Substitutions in a minibinder against an FkbM domain methyltransferase

The target was the methyltransferase FkbM domain-containing protein from an Acidobacteriota bacterium.

Target sequence: MLKANGIDFKTIVDVGVGNDGTPVLIDLYPTAKHILIEKDTVVFDDIVRRYTSARIEYELIEAKVDEFEPSLNNILKRHKHKWARPCLLKIDIDGLDLQVVRGAVELFPYVDWIMIETTIKLNRLYNKLNFLSGEHKWVLWDIVDPHYGYGRLAQVDLLFCNAGVYEELEQKHNKSYTPIQI

Starting binder sequence: SLRKLTDSEKKALKRMLRALDKLKKPLAKEYKKQKSKLSSPEEKEELRKIARKIFSAIFEIEEAIFERLEQ

A model of the two together, with the target as the first chain:
Amino acid sequence: MLKANGIDFKTIVDVGVGNDGTPVLIDLYPTAKHILIEKDTVVFDDIVRRYTSARIEYELIEAKVDEFEPSLNNILKRHKHKWARPCLLKIDIDGLDLQVVRGAVELFPYVDWIMIETTIKLNRLYNKLNFLSGEHKWVLWDIVDPHYGYGRLAQVDLLFCNAGVYEELEQKHNKSYTPIQI
Amino acid sequence: SLRKLTDSEKKALKRMLRALDKLKKPLAKEYKKQKSKLSSPEEKEELRKIARKIFSAIFEIEEAIFERLEQ
């Protein structure tokens, strides 16, 4: 669980909110600002009701996010300069998660953690790992929120940290556990 | 440091931003049209790389204009 790792996000970018919002993030990070991106205006009243009644500071943006138009780069180009850190980017859009994160590369210097949903199917899992870790040096930190179908693992959330965040965490570990040089 | 922009210069930069923004939907539509004509994953990936370069260039120009306007 993210809070158990001592991470207290100040900004949450939540892509693909749905009508119930993201209850786990509401419960864990009630003092963060939540930037909510959802395409379906039919669910907006439910989202507003849930986040307002939970006293969450939020901004709701109507967008059907794509790789190029509209991309997260463009939707959030002004926001990224203003939001408080650490920032979590959570992507949960059925079937489009890779395209969405490909359109977010200009945000990467302003994002500390990425959570992205994946099915366990090899090409789905591999393509996300290759893009984030292979091409963009994000570090897979944890695998969380398993969902099972027919008695087997079907879906998880991948949690990545920014390379700079990883280096900071690694330095703290080395100071705590690395012996004095001989 | 750069000198302050006149009101006329600010208006010209804002017109450039509007012109760039108007390019995005037609370019995305053309990308999707050309992509739909391809069956090969390799050809689709080459087309995506071209589109990425185009949209990245637009983004860089927009960012430079925004930075200048905010000074």

All structures and outcomes here are computed predictions, and none was measured in an assay.

Step 1 made Y31Q+A51S+R52L+F66W in the binder. Y31, A51 and R52 had surrounded the target's loop residue F68, while F66 had rested against its helical K77 and R78. The variant scored far below the start and could not be placed reliably on the target. Polar replacements at 31 and 51 may have weakened the nonpolar cradle around F68, though any of the substitutions could have been responsible.

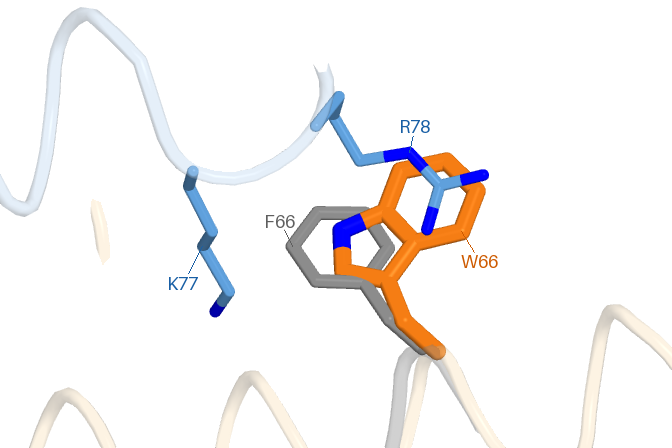
F66W beside target K77 and R78, with the old side chain gray, the new one orange and target residues blue. Only one of the repeated predictions is pictured each time, with dashes for its possible hydrogen bonds; the text follows the consensus of the predictions, so the two can differ.

Step 2 tried A28L+F59T on the starting design. A28 had touched target E69, and F59 had lain across target N73, K77 and E106. Predicted affinity was far lower, with no dependable binding geometry. Leucine may have crowded the loop, or threonine may have been too small to cover the surface under the ring.

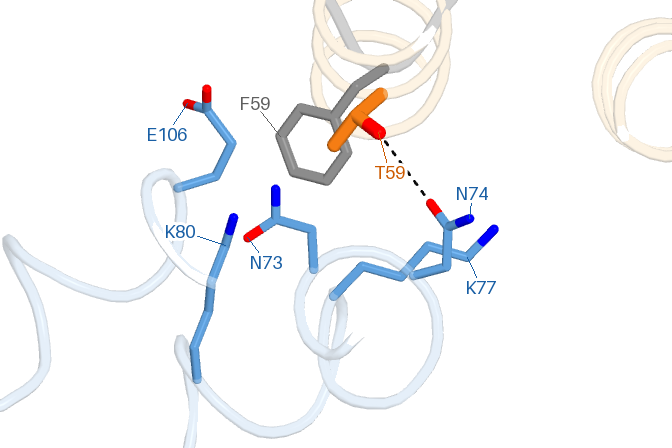
F59T with target N73, N74, K77, K80 and E106.

Step 3 introduced A51M+R52Q, both at positions bordering target F68. The pair was predicted to improve binding and became the best design so far. M51 lay against F68, whereas Q52 only grazed it. Elsewhere, binder D21 gained a salt bridge to target K77, and S56 a hydrogen bond to target E106. Methionine's flexible, nonpolar chain plausibly fitted the ring better than alanine, but its effect was not isolated.

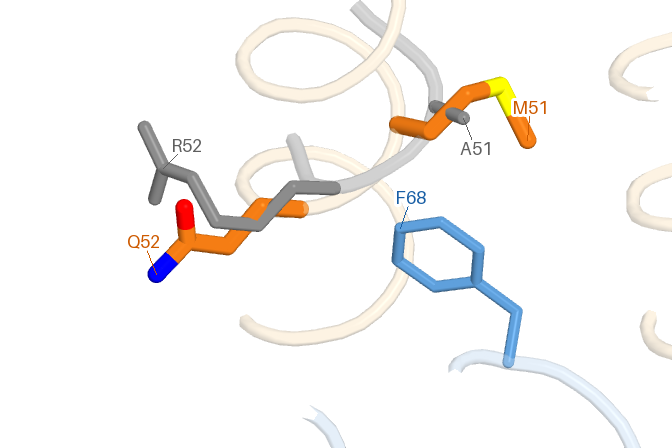
A51M and R52Q next to target F68.

Step 4 combined D21Q+K25R+S56R+F59Y. On the target, D21 had paired with K77, K25 had touched E69, S56 had hydrogen-bonded to E106, and F59 had covered N73, N74 and E106. This set scored below the best design so far. R56 formed a salt bridge with E106 and Y59 a hydrogen bond with K80, but Q21 lost its partner, R25 only brushed E69, and binder E63 lost its salt bridge to K80. The new polar contacts apparently did not repay the losses.

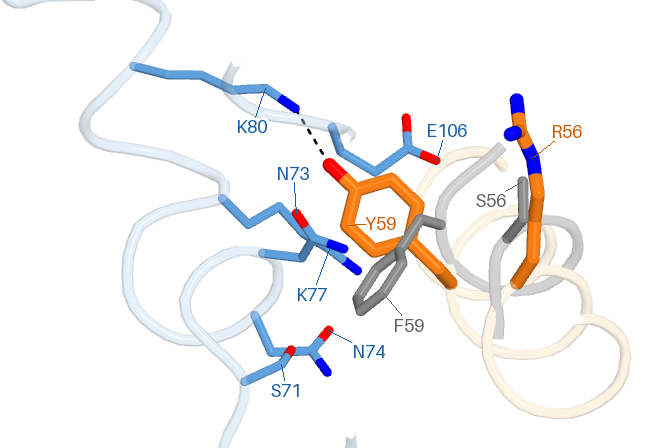
F59Y and S56R near target N73, K77, K80 and E106.

Step 5 tested D21S+K24H+Y31M+E70L. D21 and E70 had formed salt bridges with target K77 and R78, K24 had touched target E69 and hydrogen-bonded to N74, and Y31 had flanked F68. The combination was predicted to be strongly deleterious. H24 still reached N74 and M31 still met F68, but the binder shifted and both salt bridges disappeared, as did the one from binder E62 to K77. Removing acids opposite a basic helix was a likely cause.

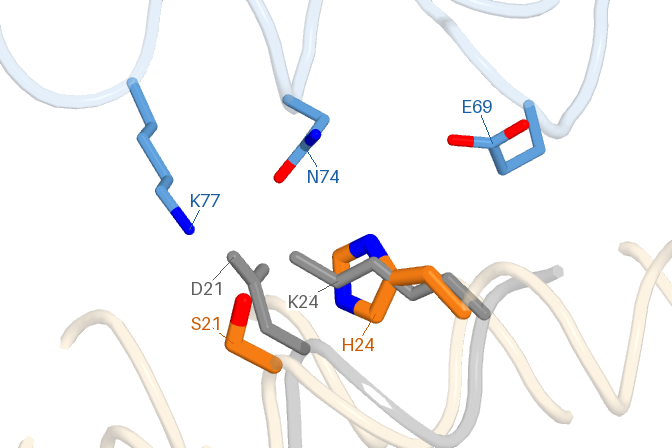
K24H and D21S with target E69, N74 and K77.

Step 6 made F59Q+E62L, replacing the ring over target N73, N74 and E106 and an acid paired with target K77. Predicted affinity was much lower, and the model found no trustworthy arrangement of the complex. Aromatic coverage, charge pairing or both could have been needed.

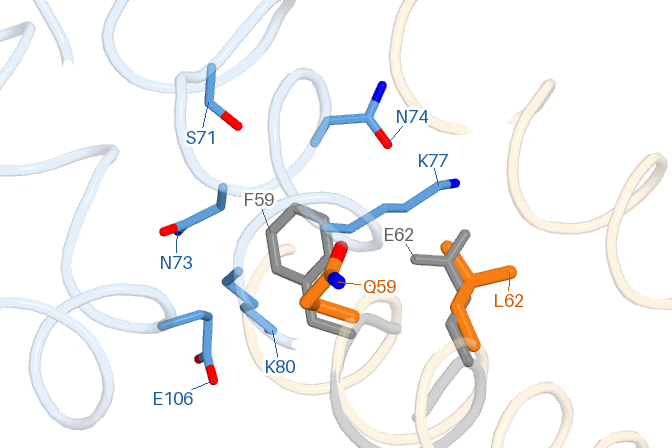
F59Q and E62L, overlaid on the earlier pose, near target N73, N74, K77 and E106.

Step 7 applied D21H+F59S+E62Y+E70Q. Besides the same ring, this replaced the acids paired with target K77 (D21 and E62) and R78 (E70). It was predicted to impair binding severely, leaving the binder's placement uncertain. A ring at 62 evidently did not compensate for the missing ring at 59 and the reduced negative charge.

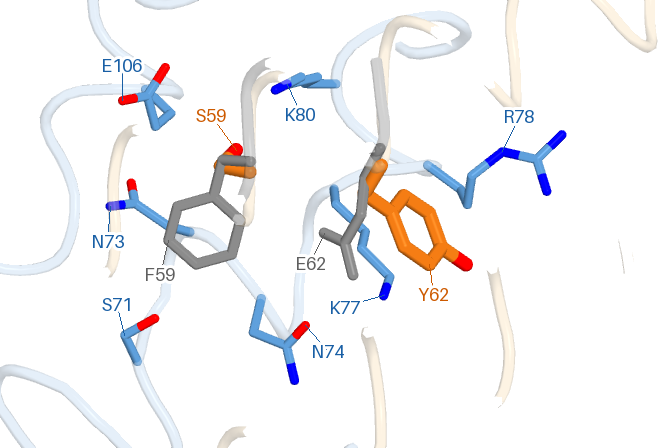
F59S and E62Y, overlaid on the earlier pose, near target N73, K77, R78 and E106.

Step 8 tried F59L+E62V, again at the ring over target N73, N74 and E106 and the acid facing K77. The variant scored far below the best design so far and had no reliable pose. Hydrophobic character alone seemed insufficient at this pair, although the two effects could not be separated.

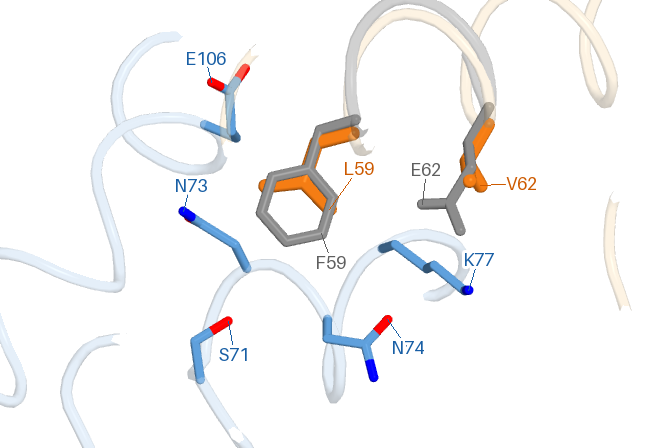
F59L and E62V, overlaid on the earlier pose, near target N73, N74, K77 and E106.

Step 9 introduced K24E+R48P+F66M+E70K. K24 had contacted target E69 and N74. R48 had lain along target E67, F68 and R102, forming a salt bridge with E67, while F66 had touched K77 and R78 and E70 had paired with R78. Predicted affinity was far lower, and no convincing complex emerged. Proline probably disturbed the second helix while removing arginine's contacts, and K70 would have put a positive charge opposite R78.

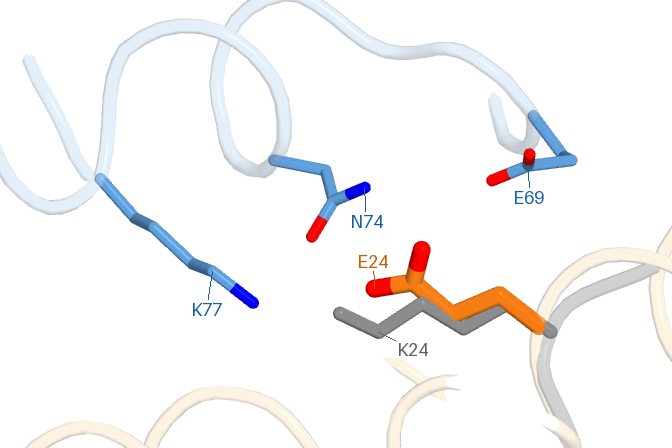
K24E, overlaid on the earlier pose, with target E69, N74 and K77.

Step 10 tested R48Q+M51K+E62S+E70M. R48, E62 and E70 had formed salt bridges with target E67, K77 and R78, respectively, and M51 had rested on F68. These changes were predicted to be highly deleterious, with no well-defined docking. Losing the charge pairs while setting a lysine against the F68 ring may have undermined both ends of the interface.

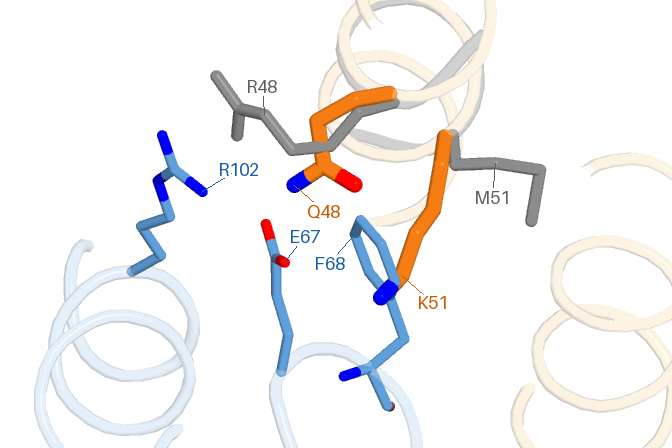
R48Q and M51K, overlaid on the earlier pose, with target E67, F68 and R102.

Step 11 combined F59W+E60H+E63V+F66I. F59 had covered target N73, N74 and E106, and E60 had made no lasting contact. E63 had paired with target K80 and hydrogen-bonded to H81, and F66 had touched K77 and R78. Predicted affinity was higher, making this the best design so far. W59 spread over N73, K77, K80 and E106 and hydrogen-bonded to the N73 backbone, as an indole can and a phenyl ring cannot. H60 hydrogen-bonded to E106, V63 met K77, and I66 kept the contacts of F66. The salt bridges from D21, E63 and E70 were lost, suggesting that close fit and hydrogen bonds could outweigh some charge pairs.

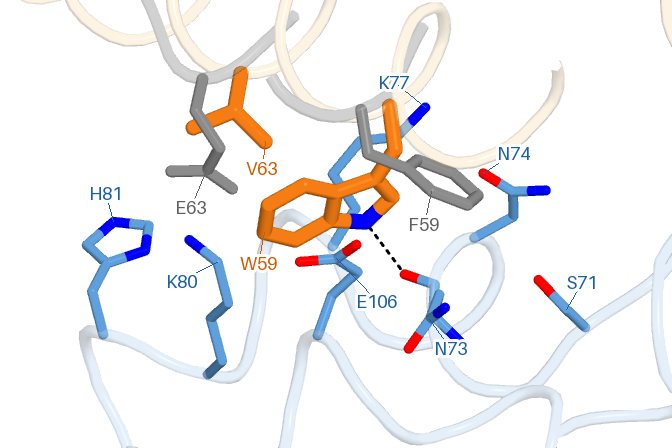
F59W and E63V among target N73, K77, K80, H81 and E106.

Step 12 made K24T+K32R+Q52Y+F55W. K24 had contacted target E69 and N74, K32 had paired with target D66, and Q52 and F55 had bordered F68. The set was predicted to impair binding. T24 hydrogen-bonded to E69 instead of N74, and R32 lost D66. Yet Y52 reached target V105 and E106, W55 hydrogen-bonded to the F68 backbone, and salt bridges appeared elsewhere. The contacts did not clearly explain the decline.

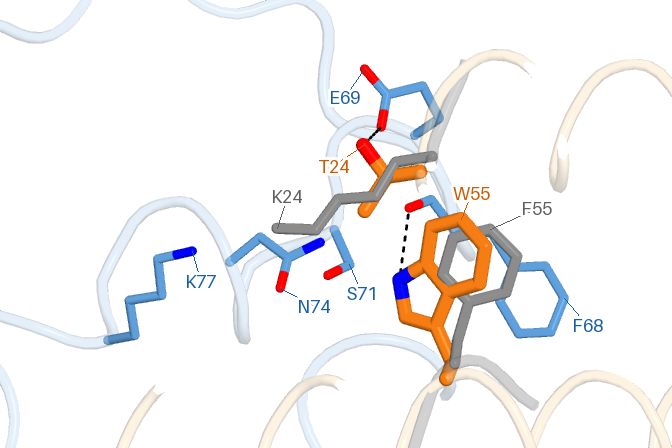
K24T and F55W near target F68, E69, N74 and K77.

Step 13 applied S8G+K24D+Q52A+A57P. S8 and A57 had not engaged the target. K24 had contacted target E69 and N74 while sitting near the like charge of K77, and Q52 had touched F68. The variant scored above the best design so far and replaced it. D24 kept the N74 hydrogen bond, A52 still met F68, and binder D21 and E67 formed salt bridges with target K77 and K80. Relief of repulsion near K77 may have helped, although threonine had also removed that charge in a losing combination. The contacts gave no account of G8 or P57.

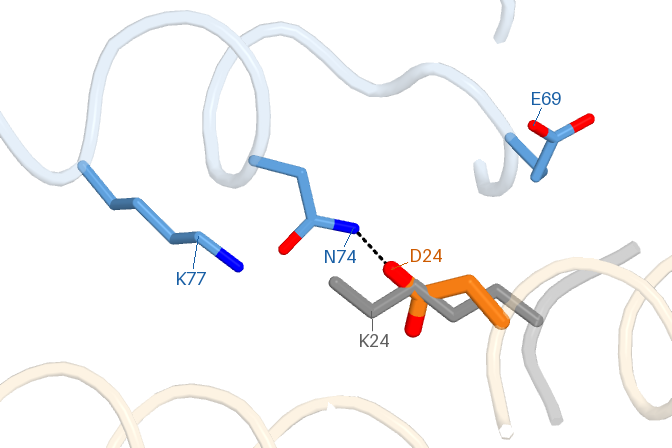
K24D with target E69, N74 and K77.

Step 14 tried K35A+P41S, at positions without persistent target contacts. The pair was predicted to be roughly neutral and was not kept. Neither new residue engaged the target, which probably explained the indifference.

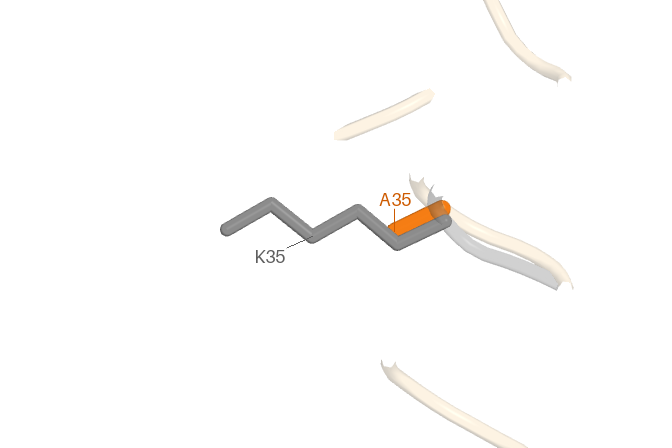
K35A, with no target residue close enough to be drawn.

Step 15 introduced D24P+A28V+R48K+A52V. D24 had hydrogen-bonded to target N74, A28 and A52 had touched E69 and F68, and R48 had spanned target E67, F68 and R102. Predicted affinity was much lower, and the pose became unreliable. Proline could not supply the side-chain hydrogen bond, and the branched valines may have fitted poorly. Keeping a positive charge at 48 did not rescue the set.

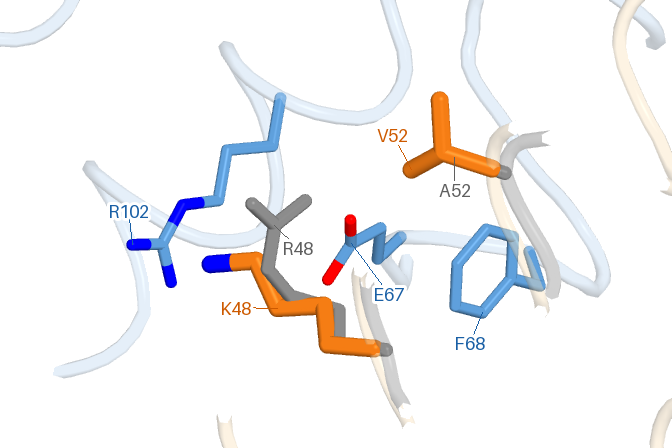
R48K and A52V, overlaid on the earlier pose, with target E67, F68 and R102.

The overall best design came from step 13. It had a confidently modelled interface, scored far above the start, and carried S8G+K24D+A51M+R52A+A57P+F59W+E60H+E63V+F66I.

Final binder sequence: SLRKLTDGEKKALKRMLRALDKLDKPLAKEYKKQKSKLSSPEEKEELRKIMAKIFSPIWHIEVAIIERLEQ

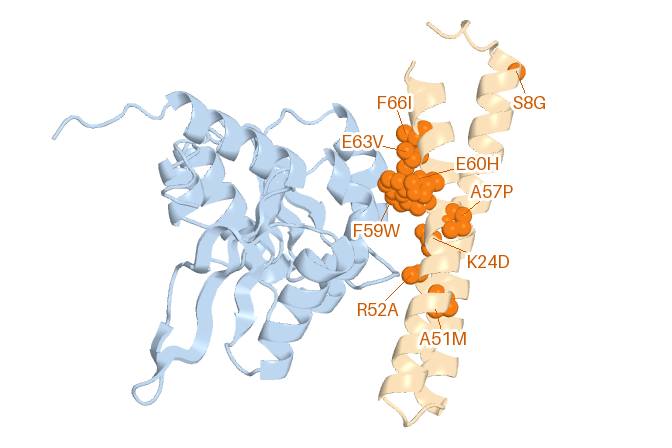
The final complex, with the target pale blue, the binder pale orange and side chains differing from the start as orange spheres.

The predictions favored a binder that gripped two patches, though no substitution was tested alone. At the target's loop, they favored enclosing F68 with binder Y31, M51, A52 and F55, keeping a small A28 against E69, and pairing R48 with target E67. Along the target's helices, they favored tryptophan at 59 over N73 and K80, nonpolar V63 and I66 against the long basic side chains, and hydrogen bonds from S56 and H60 to E106 and from D24 to N74. Acids completed that patch, with binder D21 and E62 facing K77, binder E67 facing K80, and E70 facing H81 and K82. The combinations to avoid, according to the predictions, were those with a nonaromatic residue at 59, a polar one at 51, a larger one at 28, or any of the tested replacements of R48 or E62.